# Variants of a minibinder against glutathione S-transferase D7-like

The target is glutathione S-transferase D7-like from Thripinae: MAPIVYVDCMSPCSQSVALLQRAVPGLEAVTLTNVKLADGDCMKPEFVKKFPMHAVPALEDDGFYLWESHAICPYLMAAYAKDDKLYPKNDHKKRAKVDQWLHFSNSILYVRLRDMSEPIWRQQTKTVPDAKKERVAAALTDMETMMGNNKWLCGDEMTLADICAVCEVNASTALFGDISQFKVVTAWVERCRAAMAGFDDIVTKGNEGYKAALKFMMSS

The starting minibinder is: MEFIEDFREKSDDTDDAPDDDDYFEFIKNLRKAYLEVRKKGDEFDPDDPDAVEVAALFDQFVRIMQGS

Predicted starting complex, target first:
């Protein structure tokens, strides 16, 4: 049976899976299915049994269940990709560098973005404290230091790290605001947009919806 | 809740994603209903099926938008 990934187009984590699918031969075998919020799709007993976190993206592959975009993307590369350029299976040092960036993206950058957005989504506040913006700025500064003169996060060639991280960096503009002060990061985002098939259709469009939703949640 | 059933009907009647205006109208009504449930605070009745559904759908909305 074809693998299914349950997604939402406005969710940055789901955008990473969609972007990877466009980039990698063989991943056209993956079916991306939008969850239906009003039907309580993520609350249905059969969904909760498979995905106890109640979140997307969520992968189902012939009785195998997996959540976390930064686990799903490596899984899809290993199981379905006909081209391993973004996640080389036989270059252990390159894969370790990709994994390091995936951990930074997930446990440093996105955690700080979530720290800004979750109180707003949950209607606990309508503003973002400066201290939280400073933590995001620090993560973006660290990104620039770690990138140095590299064209891509891991060096001269695009990897899975770029696919996952760019969706989060693009999403940061919703609450952090203008990131143009981070010239290395901004140039890298533009490089991703120019190089990644479907970037505007997936990431730019999805982030417009994401921003609109947060703006609505911040309104009276 | 009527707005939930109304939106379900619009979603079920089409294979396409709901219109952006319909989606944000649903989110507007969901937020309003959730804020009413939250006003009850510690007195939230866990046996009220409408309040339970609203709280669950709102939590799902947050988890979907946040993702992982």
């Amino acid at each position: 049976m074809a693998p299914i990934v349950y997604v939402d187009c406005m969710s940055p984590c789901s955008q990473s899976v969609a972007l990877l699918q466009r980039a990698v031969p063989g991943l056209e075998a993956v079916t991306l299915t939008n969850v239906k919020l009003a039907d309580g799709d993520c609350m249905k007993p059969e969904f909760v049994k498979k995905f106890p976190m109640h979140a997307v993206p969520a992968l189902e592959d012939d009785g195998f269940y997996l959540w976390e975009s930064h686990a799903i993307c490596p899984y899809l590369m290993a199981a379905y990709a006909k081209d391993d350029k973004l996640y080389p299976k036989n270059d252990h040092k390159k894969r370790a560098k990709v994994d390091q960036w995936l951990h930074f993206s997930n446990s440093i950058l996105y955690v700080r973005l979530r720290d800004m957005s979750e109180p707003i989504w949950r209607q606990q506040t309508k503003t973002v404290p400066d201290a939280k913006k400073e933590r995001v700025a620090a993560a973006l500064t660290d990104m620039e230091t770690m990138m140095g003169n590299n064209k891509w996060l891991c060096g001269d060639e695009m990897t899975l790290a770029d696919i996952c991280a760019v969706c989060e960096v693009n999403a940061s503009t919703a609450l952090f605001g203008d990131i143009s002060q981070f010239k290395v990061v901004t140039a890298w985002v533009e490089r991703c947009r120019a190089a990644m098939a479907g970037f505007d259709d997936i990431v730019t469009k999805g982030n417009e919806g994401y921003k609109a939703a947060l703006k609505f949640m911040m309104s009276s | 809740m009527e707005f939930i059933e109304d939106f379900r009907e619009k979603s079920d009647d089409t294979d396409d994603a709901p219109d952006d205006d319909d989606y944000f109208e649903f989110i507007k009504n969901l937020r309003k209903a959730y804020l009413e449930v939250r006003k009850k605070g510690d007195e939230f009745d866990p046996d009220d099926p409408d309040a339970v559904e609203v709280a669950a759908l709102f939590d799902q909305f947050v988890r979907i938008m946040q993702g992982s």

All structures and effects on binding described here are computed predictions, not measurements.

1. The binder mutant S11T+Q66A is favored by the calculation over the start and becomes the running best. In helix 1, T11 gains a backbone-mediated hydrogen bond with target K36. At the end of helix 3, A66 gives up glutamine's contacts with target S117 and W121, while its backbone keeps a bond to target Y110 and adds one to R114. Either substitution could supply the benefit.

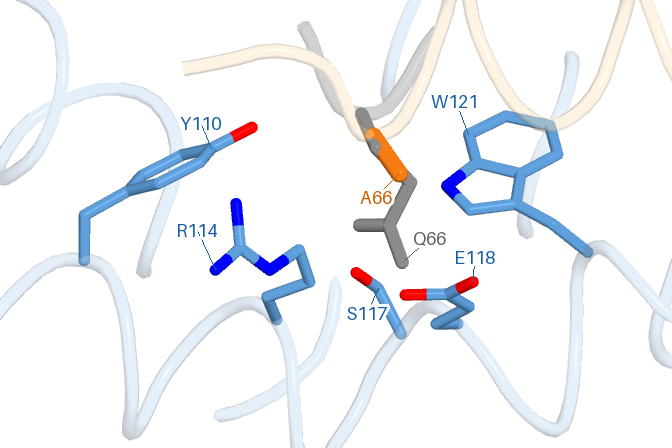
Q66A beside target Y110, R114, S117 and W121, with the old side chain gray, the new one orange and target residues blue. Each close-up shows one of several predicted models, with close polar atoms joined by dashes; the text goes by what most predictions agree on, which may be fewer bonds.

2. With A17N+I27V+F61M, computed binding goes down sharply from the running best. The binder's F61 ring, in helix 3, touches target L37, W121 and M217, whereas methionine retains only L37. Losing that hydrophobic bridge plausibly outweighs the hydrogen bond from loop residue N17 to target K36 and the firmer contact of V27 with target F216.

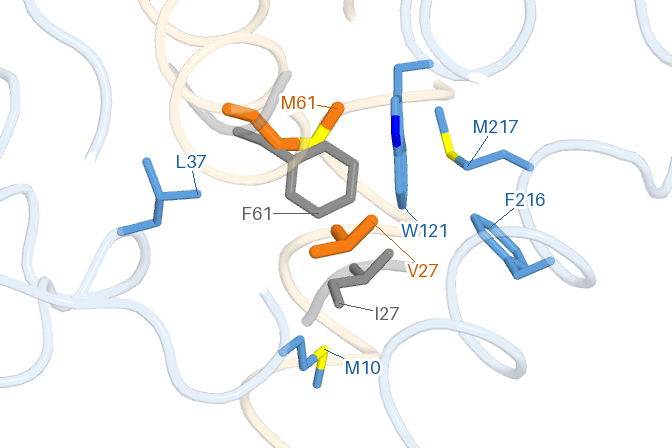
F61M and I27V among target L37, W121, F216 and M217.

3. The predicted effect of D15S+A17H+Q60L is negative. In the binder's loop, S15 loses contact with target T33, while H17 adds target N34. In helix 3, L60 still touches target L37 but gives up glutamine's hydrogen bonds and its contact with target M43. Leucine may be a poor match for the polar backbone nearby, although the loop substitutions could also be responsible.

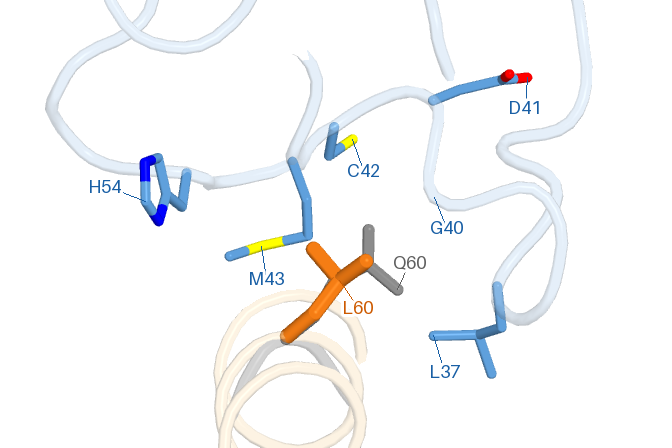
Q60L with target L37, D41, C42 and M43.

4. R38L+A55F is disfavored by the calculation. From helix 2, R38 donates hydrogen bonds to the backbone of target R122 and Q123, which a leucine side chain cannot do. Neither L38 nor F55 makes lasting contact with the target, so the likely cost is a polar anchor removed without compensation.

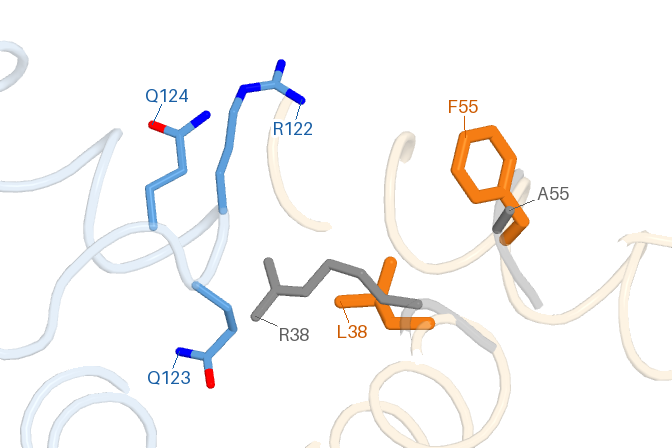
R38L and A55F with target R122, Q123 and Q124.

5. R63V+M65A+A66I, all in helix 3, is computed to be unfavorable. V63 stays against target H54 but lacks arginine's bond to the target M53 backbone. A65 keeps target W121 yet no longer reaches M10, and I66 trades a backbone bond with target R114 for contact with W121. Shortening M65 may leave a hydrophobic gap, though its effect is not isolated.

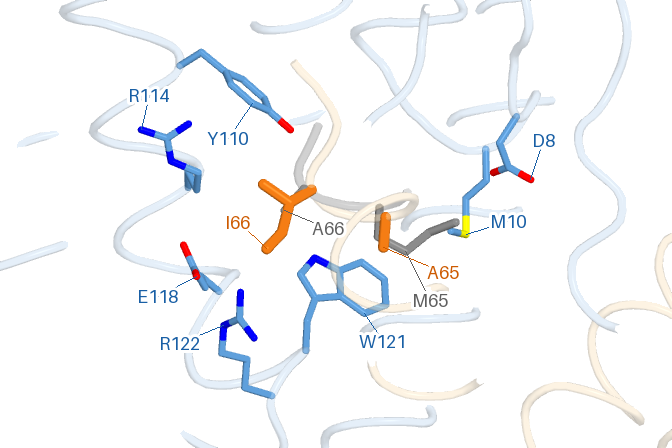
A66I and M65A near target M10, Y110, R114 and W121.

6. Computed binding goes up with D20L+F24L+Q60S, and all three substitutions are carried into the running best. In helix 2, L20 exchanges a salt bridge to target K205 for contact with M10 and G209. L24 keeps phenylalanine's target partners, A212 and F216, and adds G209 and A213. S60 retains only target M43, shedding glutamine's hydrogen bonds. The leucines may compensate by fitting the shallow surface that glycine and alanine form on the target helix.

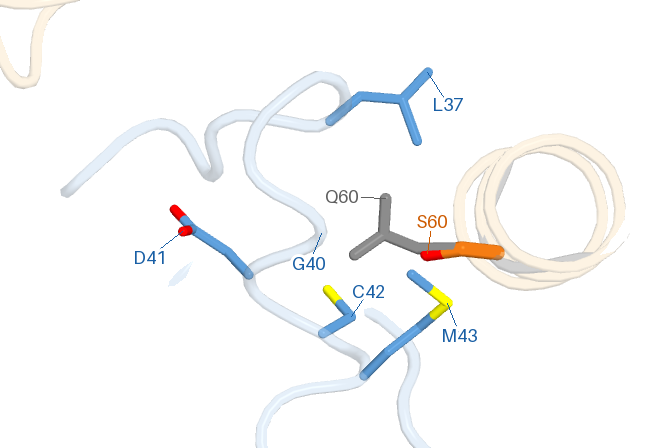
Q60S alongside target L37, D41, C42 and M43.

7. R63Y+A66M is predicted to be tolerated, with no clear gain, so the running best stands. Y63 lies against target H54 without arginine's hydrogen bonds, but also without its positive charge close to target R122. M66 adds contact with target E118 and loses the backbone bond to R114. These exchanges may roughly cancel.

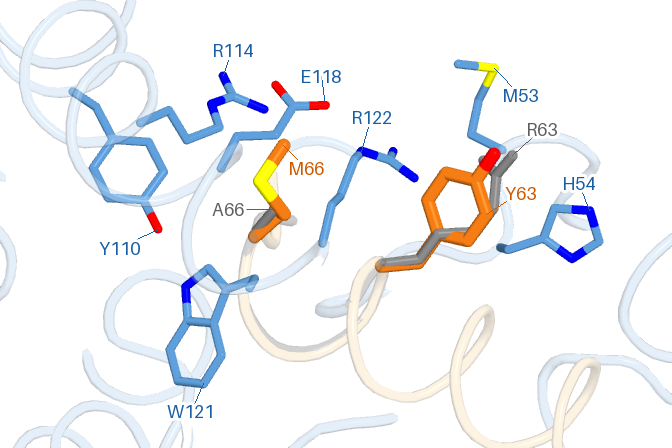
A66M and R63Y with target H54, R114, E118 and R122.

8. The calculation disfavors I27L+D59P. L27 gains contact with target F216, while P59 abandons aspartate's salt bridge to target R122. Proline also lacks the amide hydrogen that a helix needs, so strain in binder helix 3 may matter more than the missing charge.

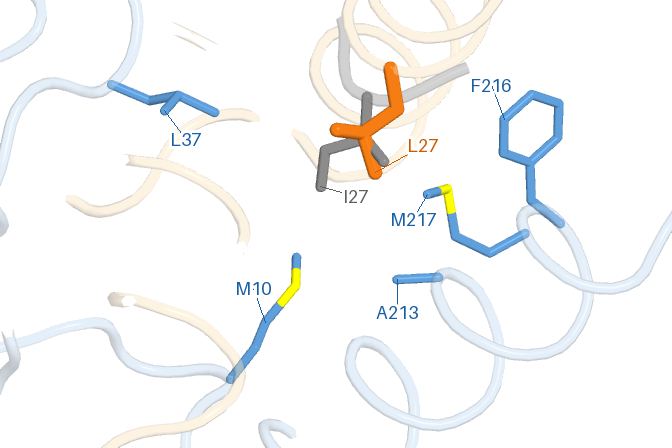
I27L near target M10, F216 and M217.

9. R31F+L35Q leaves computed binding about level and is not retained. In helix 2, F31 preserves arginine's packing against target Q123, F216 and M217, dropping both its hydrogen bonds and its like charge near target K126. Q35 only grazes target Q123, where leucine sits more closely. A broad aromatic face apparently can stand in for arginine here.

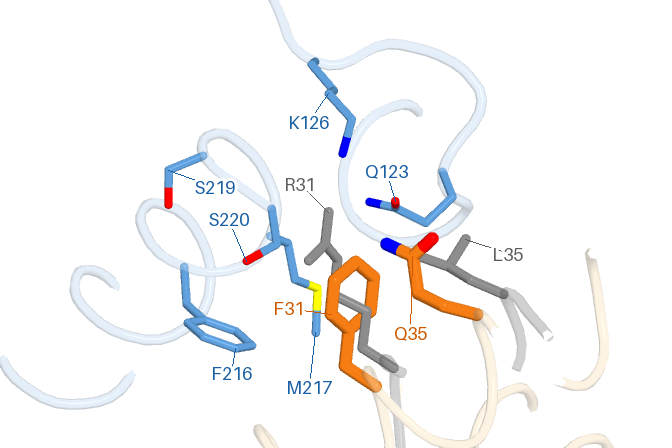
R31F and L35Q beside target Q123, K126, F216 and M217.

10. For L24M+D59S, the predicted effect is roughly neutral, and the running best is unchanged. M24 covers target A212 and A213 but not G209 or F216. S59 loses the salt bridge to target R122. That ion pair therefore seems dispensable, at least in this combination, perhaps because water competes for both charges.

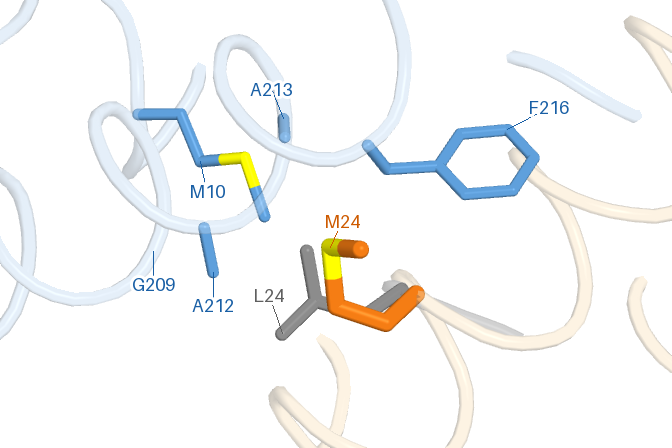
L24M with target G209, A212, A213 and F216.

11. F58D+V62Q+M65L is predicted to be severely damaging. The binder's F58 rests against target R122, Q123 and M217, whereas aspartate offers only a hydrogen bond to Q123. Q62 and L65 keep their predecessors' packing partners, including target W121, though L65 loses a backbone bond to target Y110. Placing polar groups on this hydrophobic face of helix 3 probably carries a desolvation cost.

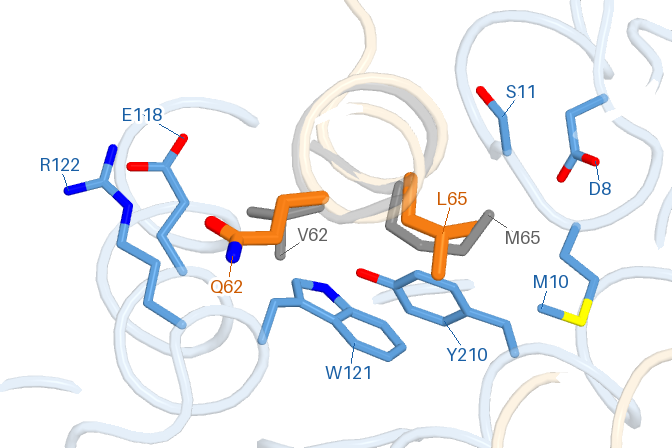
M65L and V62Q among target M10, W121 and R122.

12. R8H+Y23F+S60P is strongly disfavored by the calculation. In helix 1, H8 loses arginine's salt bridge to target D39 and its bond to the A38 backbone. In helix 2, F23 lacks the hydroxyl that bonds to target D8 and keeps only M10. P60 still touches target M43 but may distort binder helix 3. Each is a credible contributor.

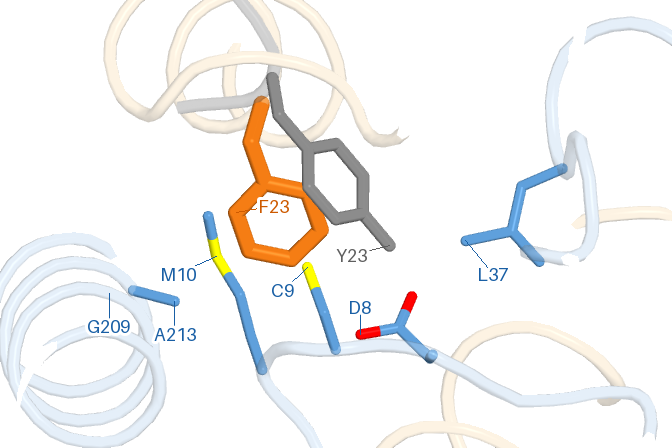
Y23F beside target D8, C9 and M10.

13. The mutant R8I+S60F+F61V has a large negative predicted effect. I8 touches target A38 but cannot pair with D39, and V61 falls short of target W121 and M217. F60 finds new target partners in V35, L37, C42 and F47. This added surface apparently cannot offset the losses, or the bulky ring may itself disturb the fit.

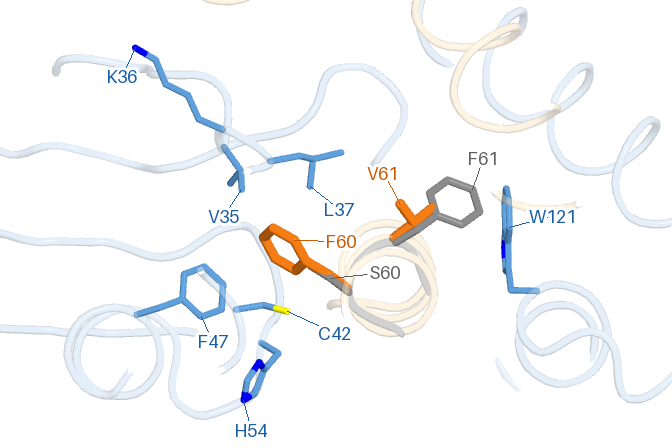
S60F and F61V with target V35, L37, C42, F47 and W121.

14. Computed binding goes down with R31L+I64A. L31 maintains contact with target Q123, F216 and M217, without arginine's hydrogen bonds. In helix 3, A64 withdraws from target C42 and V56, while gaining L37 and a backbone bond to S11. An underfilled space around binder position 64 is a reasonable explanation, though leucine may share the blame.

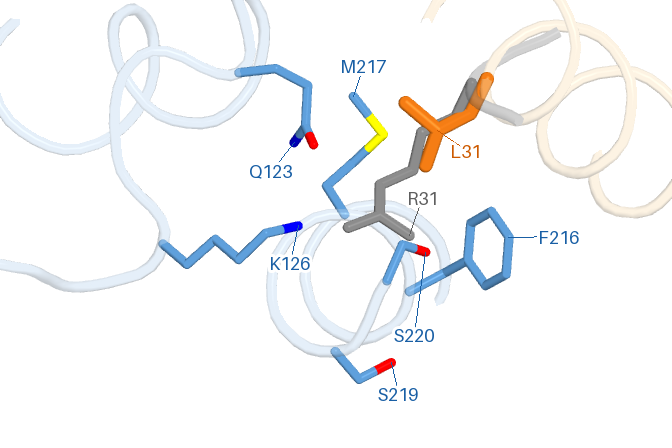
R31L near target Q123, F216, M217 and S219.

15. A17D+R31N+E53L is computed to be unfavorable. D17 loses alanine's contact with target C9, and L53 merely brushes target M43. N31 keeps arginine's packing partners but replaces its hydrogen bonds with a bond to target S220. The binder's unchanged R8 also loses contacts with target A38 and D39, suggesting that the loop substitution may shift helix 1.

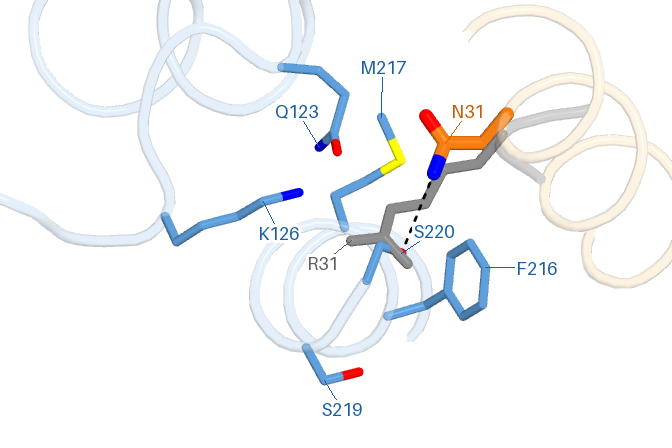
R31N with target Q123, F216, M217 and S220.

16. L24P+R31I is predicted to be highly damaging. The calculation cannot place this mutant reliably on the target, so its contacts cannot explain the result. Proline probably disrupts helix 2 just where L24 meets target G209, A212, A213 and F216.

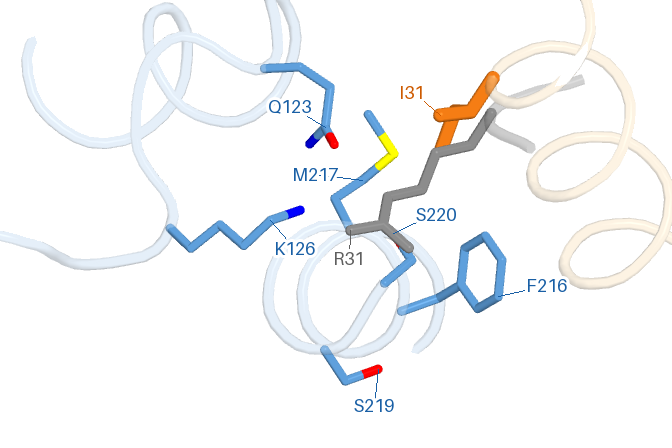
R31I shown with target Q123, F216 and M217.

The best design overall is mutant 6, carrying S11T+D20L+F24L+Q60S+A66 in place of Q66. The calculation strongly favors it over the start and models its interface with confidence.

Its sequence is: MEFIEDFREKTDDTDDAPDLDDYLEFIKNLRKAYLEVRKKGDEFDPDDPDAVEVAALFDSFVRIMAGS

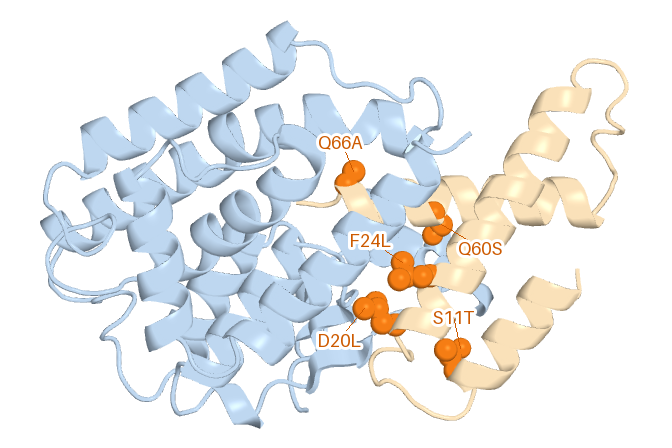
The whole final complex, with the target pale blue, the binder pale orange and side chains that differ from the start as orange spheres.

Against this target, the predictions favor a hydrophobic binder face bordered by polar anchors, although grouped substitutions make each assignment an inference. Helix 3 appears to need aromatic F58 and F61 near target M217, nonpolar V62 and M65 against target W121, and the bulk of I64 beside target C42 and V56. On helix 2, leucines at 20 and 24 suit the target surface around M10, G209 and A213.

Around that core, the calculation favors keeping binder R8 for target D39, Y23 for target D8, and R38 for the target Q123 backbone, together with small residues at binder positions 11, 17 and 60. There is more latitude at binder positions 31 (arginine or phenylalanine), 59 (aspartate or serine), 63 (arginine or tyrosine) and 66 (alanine or methionine). The predictions argue against proline within the binding helices, polar replacements on the hydrophobic face, and smaller side chains at binder positions 61, 64 and 65.